# Fitting a minibinder to a DUF1775 protein

An arginine projects from a strand of the target, the DUF1775 domain-containing protein of *Tianweitania sediminis*, and meets two helices of a 66-residue minibinder. It pairs with a glutamate on one and hydrogen-bonds to the backbone of the other.

Target sequence: MLKLAAAAAMTAALMGQALAHVSIEPAEAPAESTYKGVLKVGHGCEGAATTSIRVQIPEGVIAVKPMPKAGWELSTKVESYSEPVRYYDQSLTEGVREIAWTGGKLPDDWYDEFVFRARLPKAEPGTVIRFPVVQDCEATTVRWIEVPAEGQDSHDLKEPAPEVTITPAAPHHH

Starting binder: SASDEESAGLTPEEREERIEKAFETFKQFVKANGKNRKEPLMFLSYAVPSAELESLKKKAKKYLAQ

Modelled complex:
């Protein structure tokens, strides 16, 4: 009886964690495309409400504009790029490297999205771009930062960083 | 804050174990970013609570200096 109850509880917890992963949609997008990044938050932290979502924007992802969210304070952190990046007729030397939505309250039973626009980098198809996220809740924090080791299946990670797989760039149009 | 509570009640050994785990993840992030040193360093504040950040930064900078 006790062992059966413990096994059931562990199974439910694992299923809940898999369903509660902070993730980003679309999970695939063409190189150099305009990307609407939708961070999906389906659960709080062990039942507590989410009060902050912070995301780190990887280098190469440029022209970042976060979407304001009613009931949340929006902030960004701008940093220099390692190299200037051409964007239309501009040469960008810096950009948004962190977005934070803070001061809100997203109950564990509710779903919400945190959205930004960006330009994805030039990269080989199959390149994986990761967006580390820190989810603050009222009493705890979940850090969605894990990266698979060489040979490790990313689907086995408990708290993976949200990821986007680069697909081939669209055929050239002029 | 939630990050201060996240560190509360941990033994020194438990905090060190978290720092070591975060450092292993940092090394994987360095490999994924090639010559870009800034990206992995920016990652550190996402990997551990503020109370543990300086210790992790020290390990990370030493590793990058090799």
């Amino acid at each position: 009886m006790l062992k059966l109850a413990a096994a059931a509880a562990m199974t439910a917890a694992l299923m809940g964690q898999a369903l509660a992963h902070v993730s980003i949609e679309p999970a695939e997008a063409p190189a150099e495309s305009t990307y609407k990044g939708v961070l999906k938050v389906g659960h709080g932290c062990e039942g507590a409400a989410t009060t902050s979502i912070r995301v780190q924007i990887p280098e190469g992802v440029i022209a970042v504009k976060p979407m304001p969210k009613a009931g949340w304070e929006l902030s960004t952190k701008v940093e220099s790029y390692s190299e200037p990046v051409r964007y239309y007729d501009q040469s960008l030397t810096e950009g948004v490297r962190e977005i934070a939505w803070t001061g809100g309250k997203l109950p564990d039973d509710w779903y919400d999205e945190f959205v930004f626009r960006a330009r994805l980098p030039k990269a080989e198809p199959g390149t994986v771009i990761r967006f580390p996220v820190v989810q603050d809740c009222e009493a705890t924090t979940v850090r969605w930062i894990e990266v698979p080791a060489e040979g490790q299946d990313s689907h086995d990670l408990k708290e993976p960083a949200p990821e986007v797989t680069i697909t081939p760039a669209a055929p050239h149009h002029h | 804050s939630a990050s201060d509570e996240e560190s509360a009640g941990l033994t020194p050994e438990e905090r060190e174990e978290r720092i070591e785990k975060a450092f292993e993840t940092f090394k994987q992030f360095v490999k994924a970013n090639g010559k870009n040193r800034k990206e992995p360093l920016m990652f550190l504040s996402y990997a551990v609570p503020s109370a543990e950040l300086e210790s992790l930064k020290k390990k990370a900078k030493k590793y990058l200096a090799q």

All structures and binding effects here are computed, not measured, and may be mistaken.

The arginine is target R143, and its partners are binder E6 on helix 1 and S45 and Y46 on helix 3. Binder helix 2 lies along target V147 and A149, and the loop after it passes target E59. Each step places mutations in the template, the best binder so far.

## The strand surface and the neighbouring loop

Step 1. Under the Q28V+N36S+Y46R variant, interaction with the target is predicted to be disfavoured. Binder Y46 lies in a pocket formed by target R54, V55, Q56, E98, P132, V133 and V134, hydrogen-bonding to E98 and the backbone of V55 and Q56. Arginine forms a salt bridge with target E98, but gives up the ring's packing and brings positive charge near target R54 and K77. Meanwhile, binder position 28 shifts from target A149 to V147, and position 36 trades a hydrogen bond to target E59 for contact with S82. The lost ring is a likely cause, though not an isolated one. The template is unchanged.

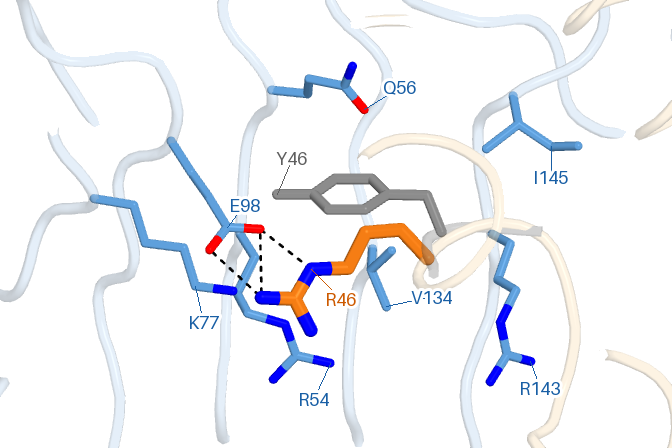
Y46R among target R54, K77, E98 and V134, with the old side chain gray, the new one orange and target residues blue. These views use one predicted model apiece and draw its polar contacts as dashes; the text counts only contacts that most of the models share.

Step 2. With S3I+E6Y+Y46F, the modelled association seems to hold. Phenylalanine touches the same pocket residues as tyrosine while giving up the hydroxyl's hydrogen bonds, which suggests that the ring matters more than its polar tip. On helix 1, binder I3 meets target D136, and Y6 rests on target T140, without the former salt bridge to R143. Gains and losses could be cancelling, and these mutations are not carried forward.

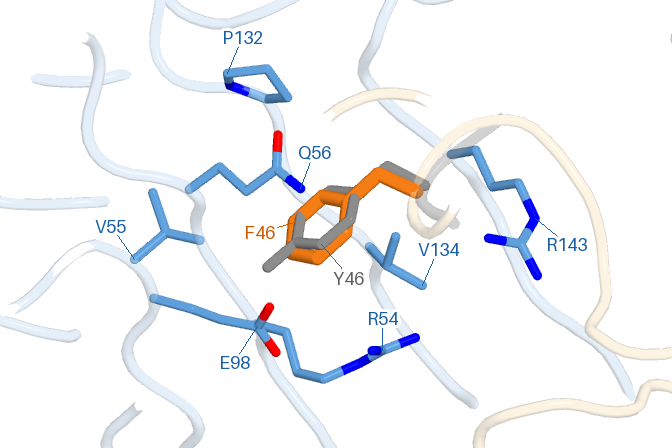
Y46F beside target R54, V55, Q56, E98, P132 and V134.

Step 3. It seems that E39N, when placed in the template, is favorable to predicted binding. Binder E39, in the loop, has a salt bridge to target R97 and a hydrogen bond to the backbone of target E59, but also sits near the negative charge of E59. Asparagine loses these interactions and only grazes target E79. Elsewhere, binder T25 gains contact with target I145, and binder F43 with target P132. Relief of repulsion, together with this packing, may outweigh the lost salt bridge. E39N enters the template.

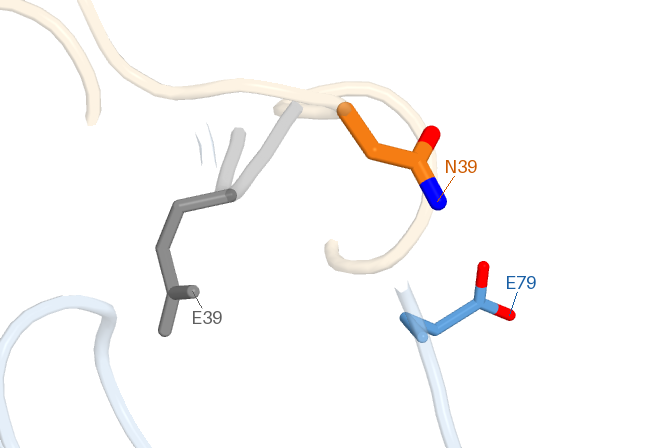
E39N near target E79, with the old binder laid onto the new pose.

## Helix 3 and its surroundings

Step 4. If you make E6D+A47Y in this binder, predicted binding goes down sharply. The shorter aspartate keeps the salt bridge to target R143. Binder A47 only brushes target R143 and I145, whereas tyrosine presses against I145. Binder F43 leaves target P132 and I145 for Q56 and E98, and the backbone of binder M42 loses its hydrogen bond to target Q56. The bulky tyrosine plausibly displaces helix 3, although E6D may contribute. Both are discarded.

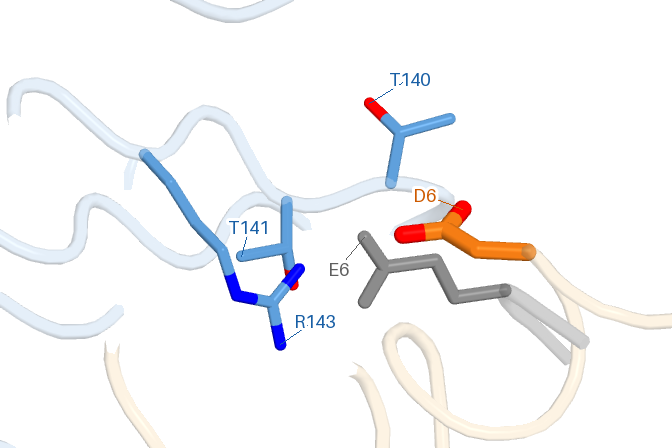
E6D beside target T140, T141 and R143.

Step 5. Introducing E5M+Y46L+V48F is expected to lower binding greatly. Binder L46 still occupies the pocket, but no longer reaches target V55 or V133 and cannot hydrogen-bond to E98 as tyrosine does. Its backbone bonds to target R54 in place of R143. Binder F48 gains contact with target R143 and I145, M5 stays at the margin, and binder Q28 loses target V147 and A149. A branched side chain may fill the pocket less well than a flat ring, but the effects of the three mutations cannot be separated. None is kept.

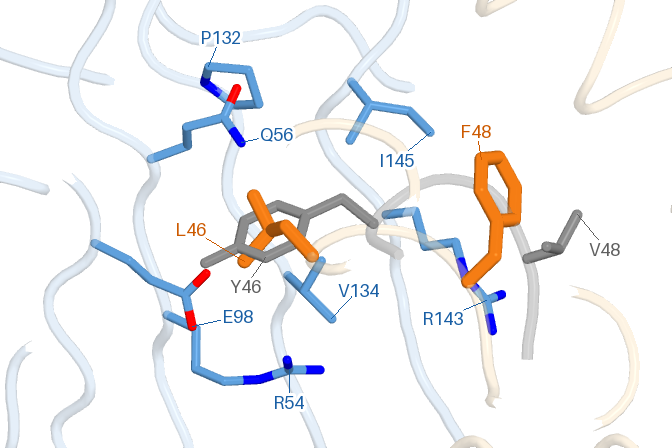
Y46L+V48F with target R54, E98, P132, V134, R143 and I145.

Step 6. Set against the template, M42H underperforms it in predicted binding. Methionine lies against target Q56 and R97. Histidine preserves the backbone hydrogen bond to Q56 but exchanges that packing for contact and a hydrogen bond with target E79. A polar bond must repay the cost of shedding water, and this one may be worth less than the fit of a flexible, nonpolar chain. M42 stays.

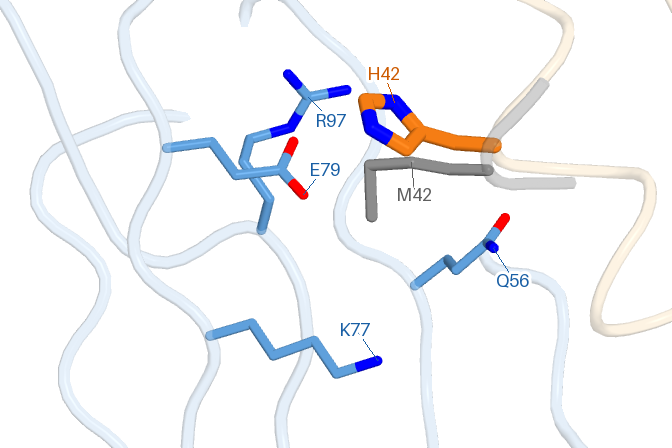
M42H among target Q56, K77, E79 and R97.

## The binder's loops and helix 2

Step 7. Under the K38Q+V48I variant, the computed interaction is essentially unaffected. Binder K38 touches target S80 and S82, and its backbone hydrogen-bonds to target E59 and S82. Glutamine instead rests against target P58 and E59, while isoleucine at binder position 48 skims target R143 just as valine does. The loop around position 38 appears to have comparable ways of settling. The template remains as it is.

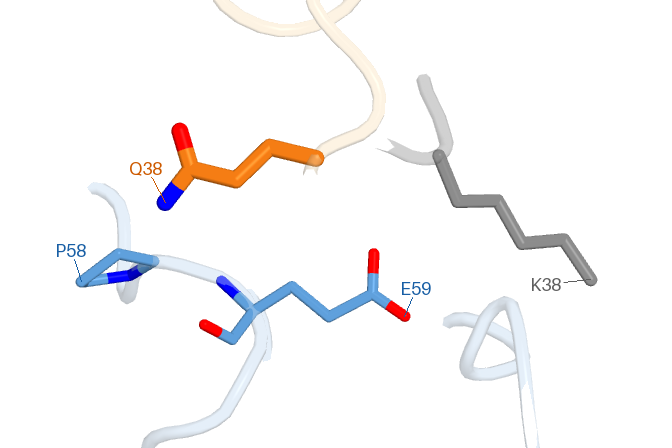
K38Q near target P58 and E59, with the old binder laid onto the new pose.

Step 8. With T25D, predicted association seems to hold steady. On helix 2, aspartate keeps threonine's contact with target I145 but puts a negative charge near target E146. Binder Y46 also gains contact with I145. Either the repulsion is mild or the added packing offsets it. The mutation is not adopted in this step.

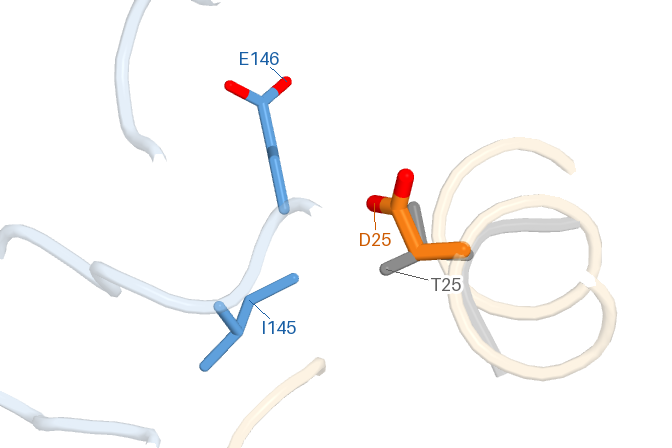
T25D beside target I145 and E146.

Step 9. It seems that Q28R+A32S, placed in the template, is inconsequential for modelled binding. Arginine lies along target V147 and A149 as glutamine does, and adds a hydrogen bond to the V147 backbone. Binder position 32 makes only glancing contact with target R130 as either residue. An extra hydrogen bond evidently need not bring a net gain, perhaps because ordering a long side chain has its own cost. Neither mutation is retained.

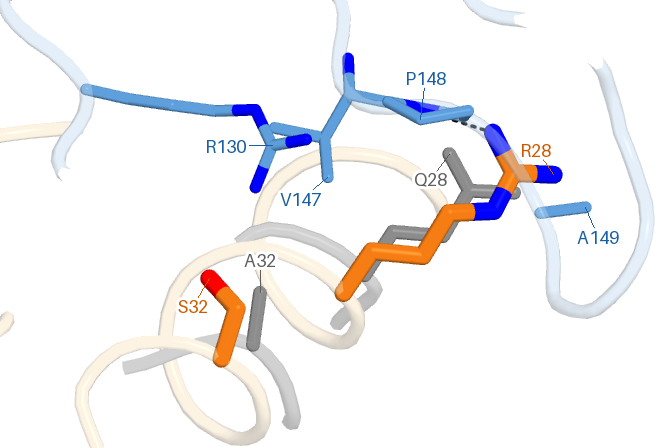
Q28R+A32S along target R130, V147, P148 and A149.

Step 10. If you make V48E, computed binding falls steeply. Binder V48, just after helix 3, has only slight contact with target R143, and glutamate makes no lasting target contact despite that nearby positive charge. Binder P49 now meets R143, and binder Y46 meets target I145. These small shifts do not explain so large a loss. Since isoleucine is tolerated in step 7, a nonpolar residue here may support the binder's own structure. V48 stays.

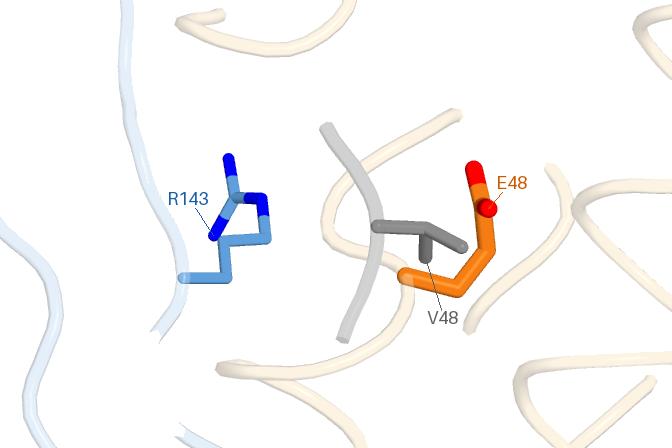
V48E near target R143.

Step 11. Introducing R37K is predicted to leave binding intact. Arginine in this loop position only brushes target E59 and S82, and lysine has no stable partner on the target. The charge is conserved and little contact is lost, which probably accounts for the indifference. The template does not change.

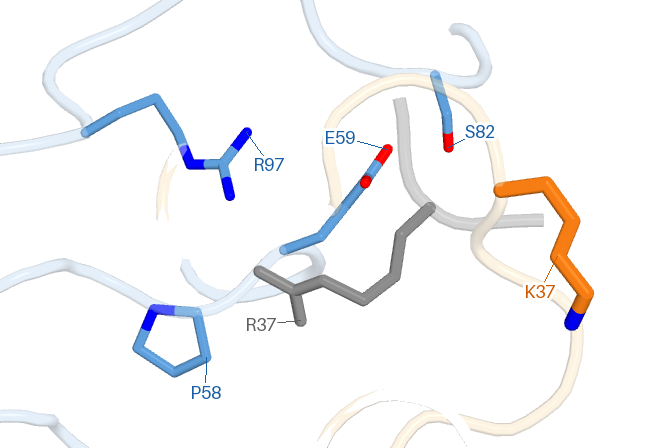
R37K near target P58, E59, S82 and R97.

## The pocket and its rim

Step 12. Compared with the template, T25D+Y46F+P49G outperforms it in predicted binding. Binder F46 keeps the pocket contacts and the backbone hydrogen bond to target R143, while losing the hydroxyl's bonds to target V55 and E98. Binder D25 again touches target I145 near E146. G49, like proline, only grazes R143, and binder A2 gains contact with target A139.

T25D is neutral alone, and Y46F belongs to a neutral set in step 2. Glycine may therefore help by freeing the backbone after helix 3, but it is not tested alone, and the benefit could require the combination. All three mutations join E39N in the template.

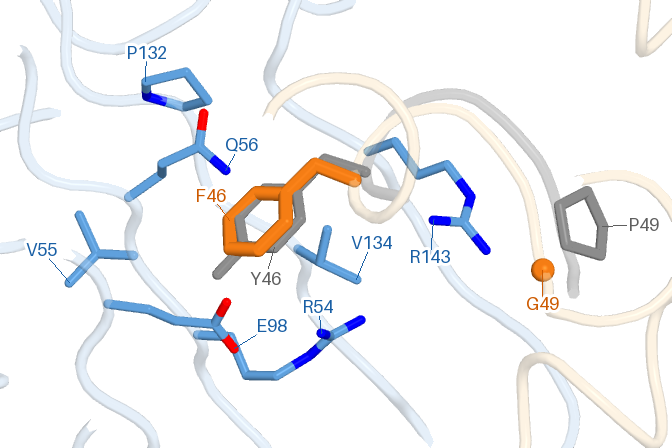
Y46F+P49G with target R54, Q56, E98, P132, V134 and R143.

Step 13. Under the N36S variant, interaction is expected to be about the same. In this template, binder N36 makes only faint contact with target E59, so there is presumably little to lose when serine drops it. This also hints that N36S is not behind the loss in step 1, although the template differs. N36 is kept.

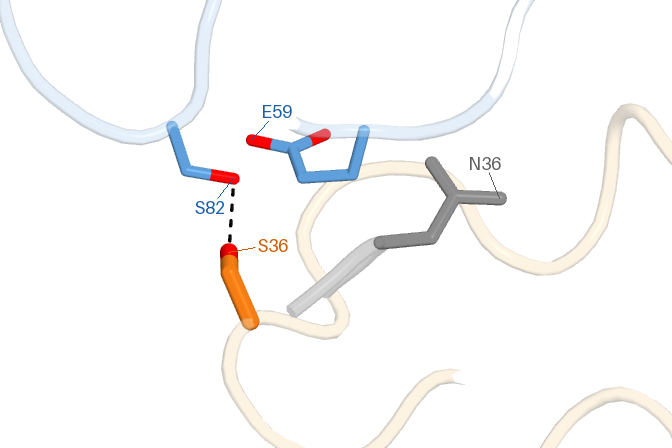
N36S near target E59 and S82, with the old binder laid onto the new pose.

Step 14. With S3E+R37L, the modelled association seems to improve. Binder S3 offers a backbone hydrogen bond to target T141. Glutamate instead lies against T141 and forms salt bridges with target R54 and R143, which plausibly outweigh its closeness to the acidic target D136. In the loop, binder L37 settles against target E59, and the backbones of binder K38 and N39 gain hydrogen bonds to that residue. Charge pairing, a better-seated loop or both could be responsible. Both mutations enter the template.

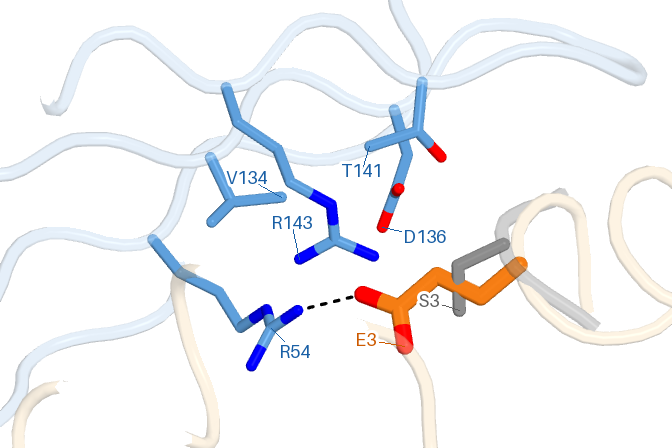
S3E among target R54, D136, T141 and R143.

## Helix 4, beyond the rim

Step 15. It seems that S50K+K62A makes no appreciable difference to predicted binding. Both binder positions lie on helix 4, and neither has a persistent target contact before or after mutation. Moving a positive charge along this helix probably leaves the interface undisturbed. The pair is not adopted.

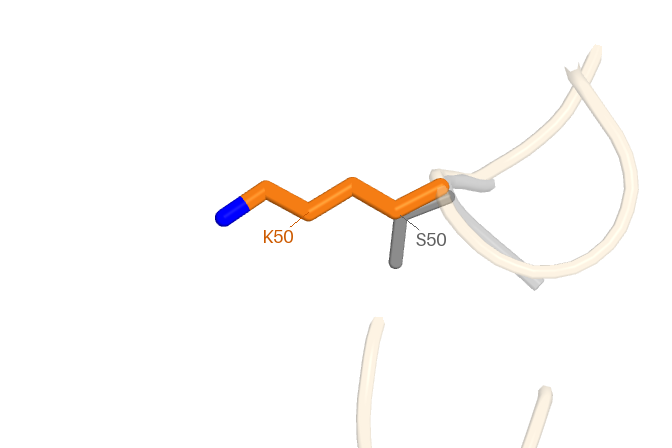
S50K, with no target residue close enough to be drawn.

Step 16. If you make K61E, expected binding stays put. The mutation reverses a charge on helix 4, but neither lysine nor glutamate engages the target, so there is apparently no pairing to gain or lose. The template keeps K61.

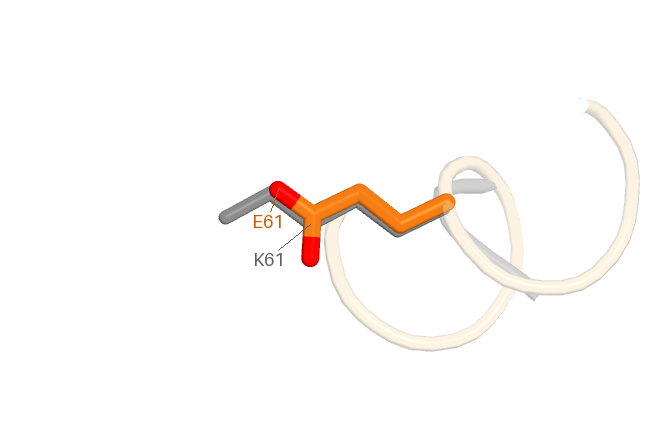
K61E, with no target residue near enough to show.

## The whole interface

The best design carries S3E+T25D+R37L+E39N+Y46F+P49G. It is predicted to bind far better than the starting binder, and its interface is modelled with confidence.

Final binder: SAEDEESAGLTPEEREERIEKAFEDFKQFVKANGKNLKNPLMFLSFAVGSAELESLKKKAKKYLAQ

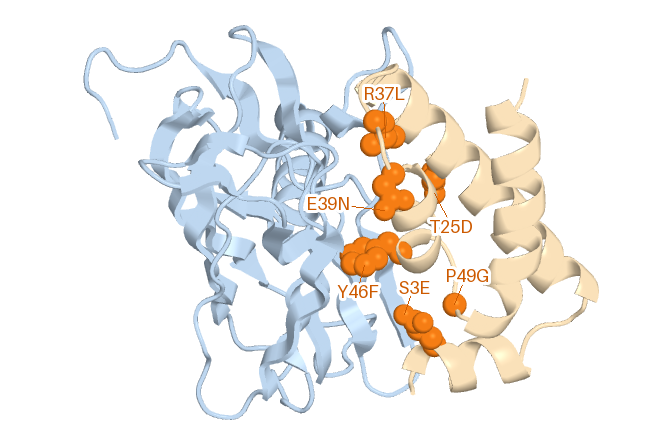
The final complex, with the target pale blue, the binder pale orange and side chains that differ from the start as orange spheres.

The predictions favor an interface built around helix 3. Binder position 46 suits an aromatic ring, phenylalanine or tyrosine, in the pocket lined by target V55, P132, V133 and V134, with its backbone bonded to target R143. Beside it, binder F43 covers target P132 and I145, and methionine is preferred to histidine at position 42, against target Q56 and R97.

Around this core, the favored design pairs a glutamate at binder position 3 with target R54 and R143. Near target E59, it prefers a neutral asparagine at position 39 and carries leucine at 37, whose benefit is seen only together with E3. Glycine at 49 is likewise supported only in combination. Helix 2 follows the target loop from I145 to A149 through binder D25, Q28 and F29, while binder K21 pairs with target E146.

The predictions argue against glutamate at binder positions 39 and 48. Less certainly, because these mutations come in sets, they also argue against arginine or leucine at 46 and bulky rings at 47 or 48. They show little preference at the tested positions on helix 4.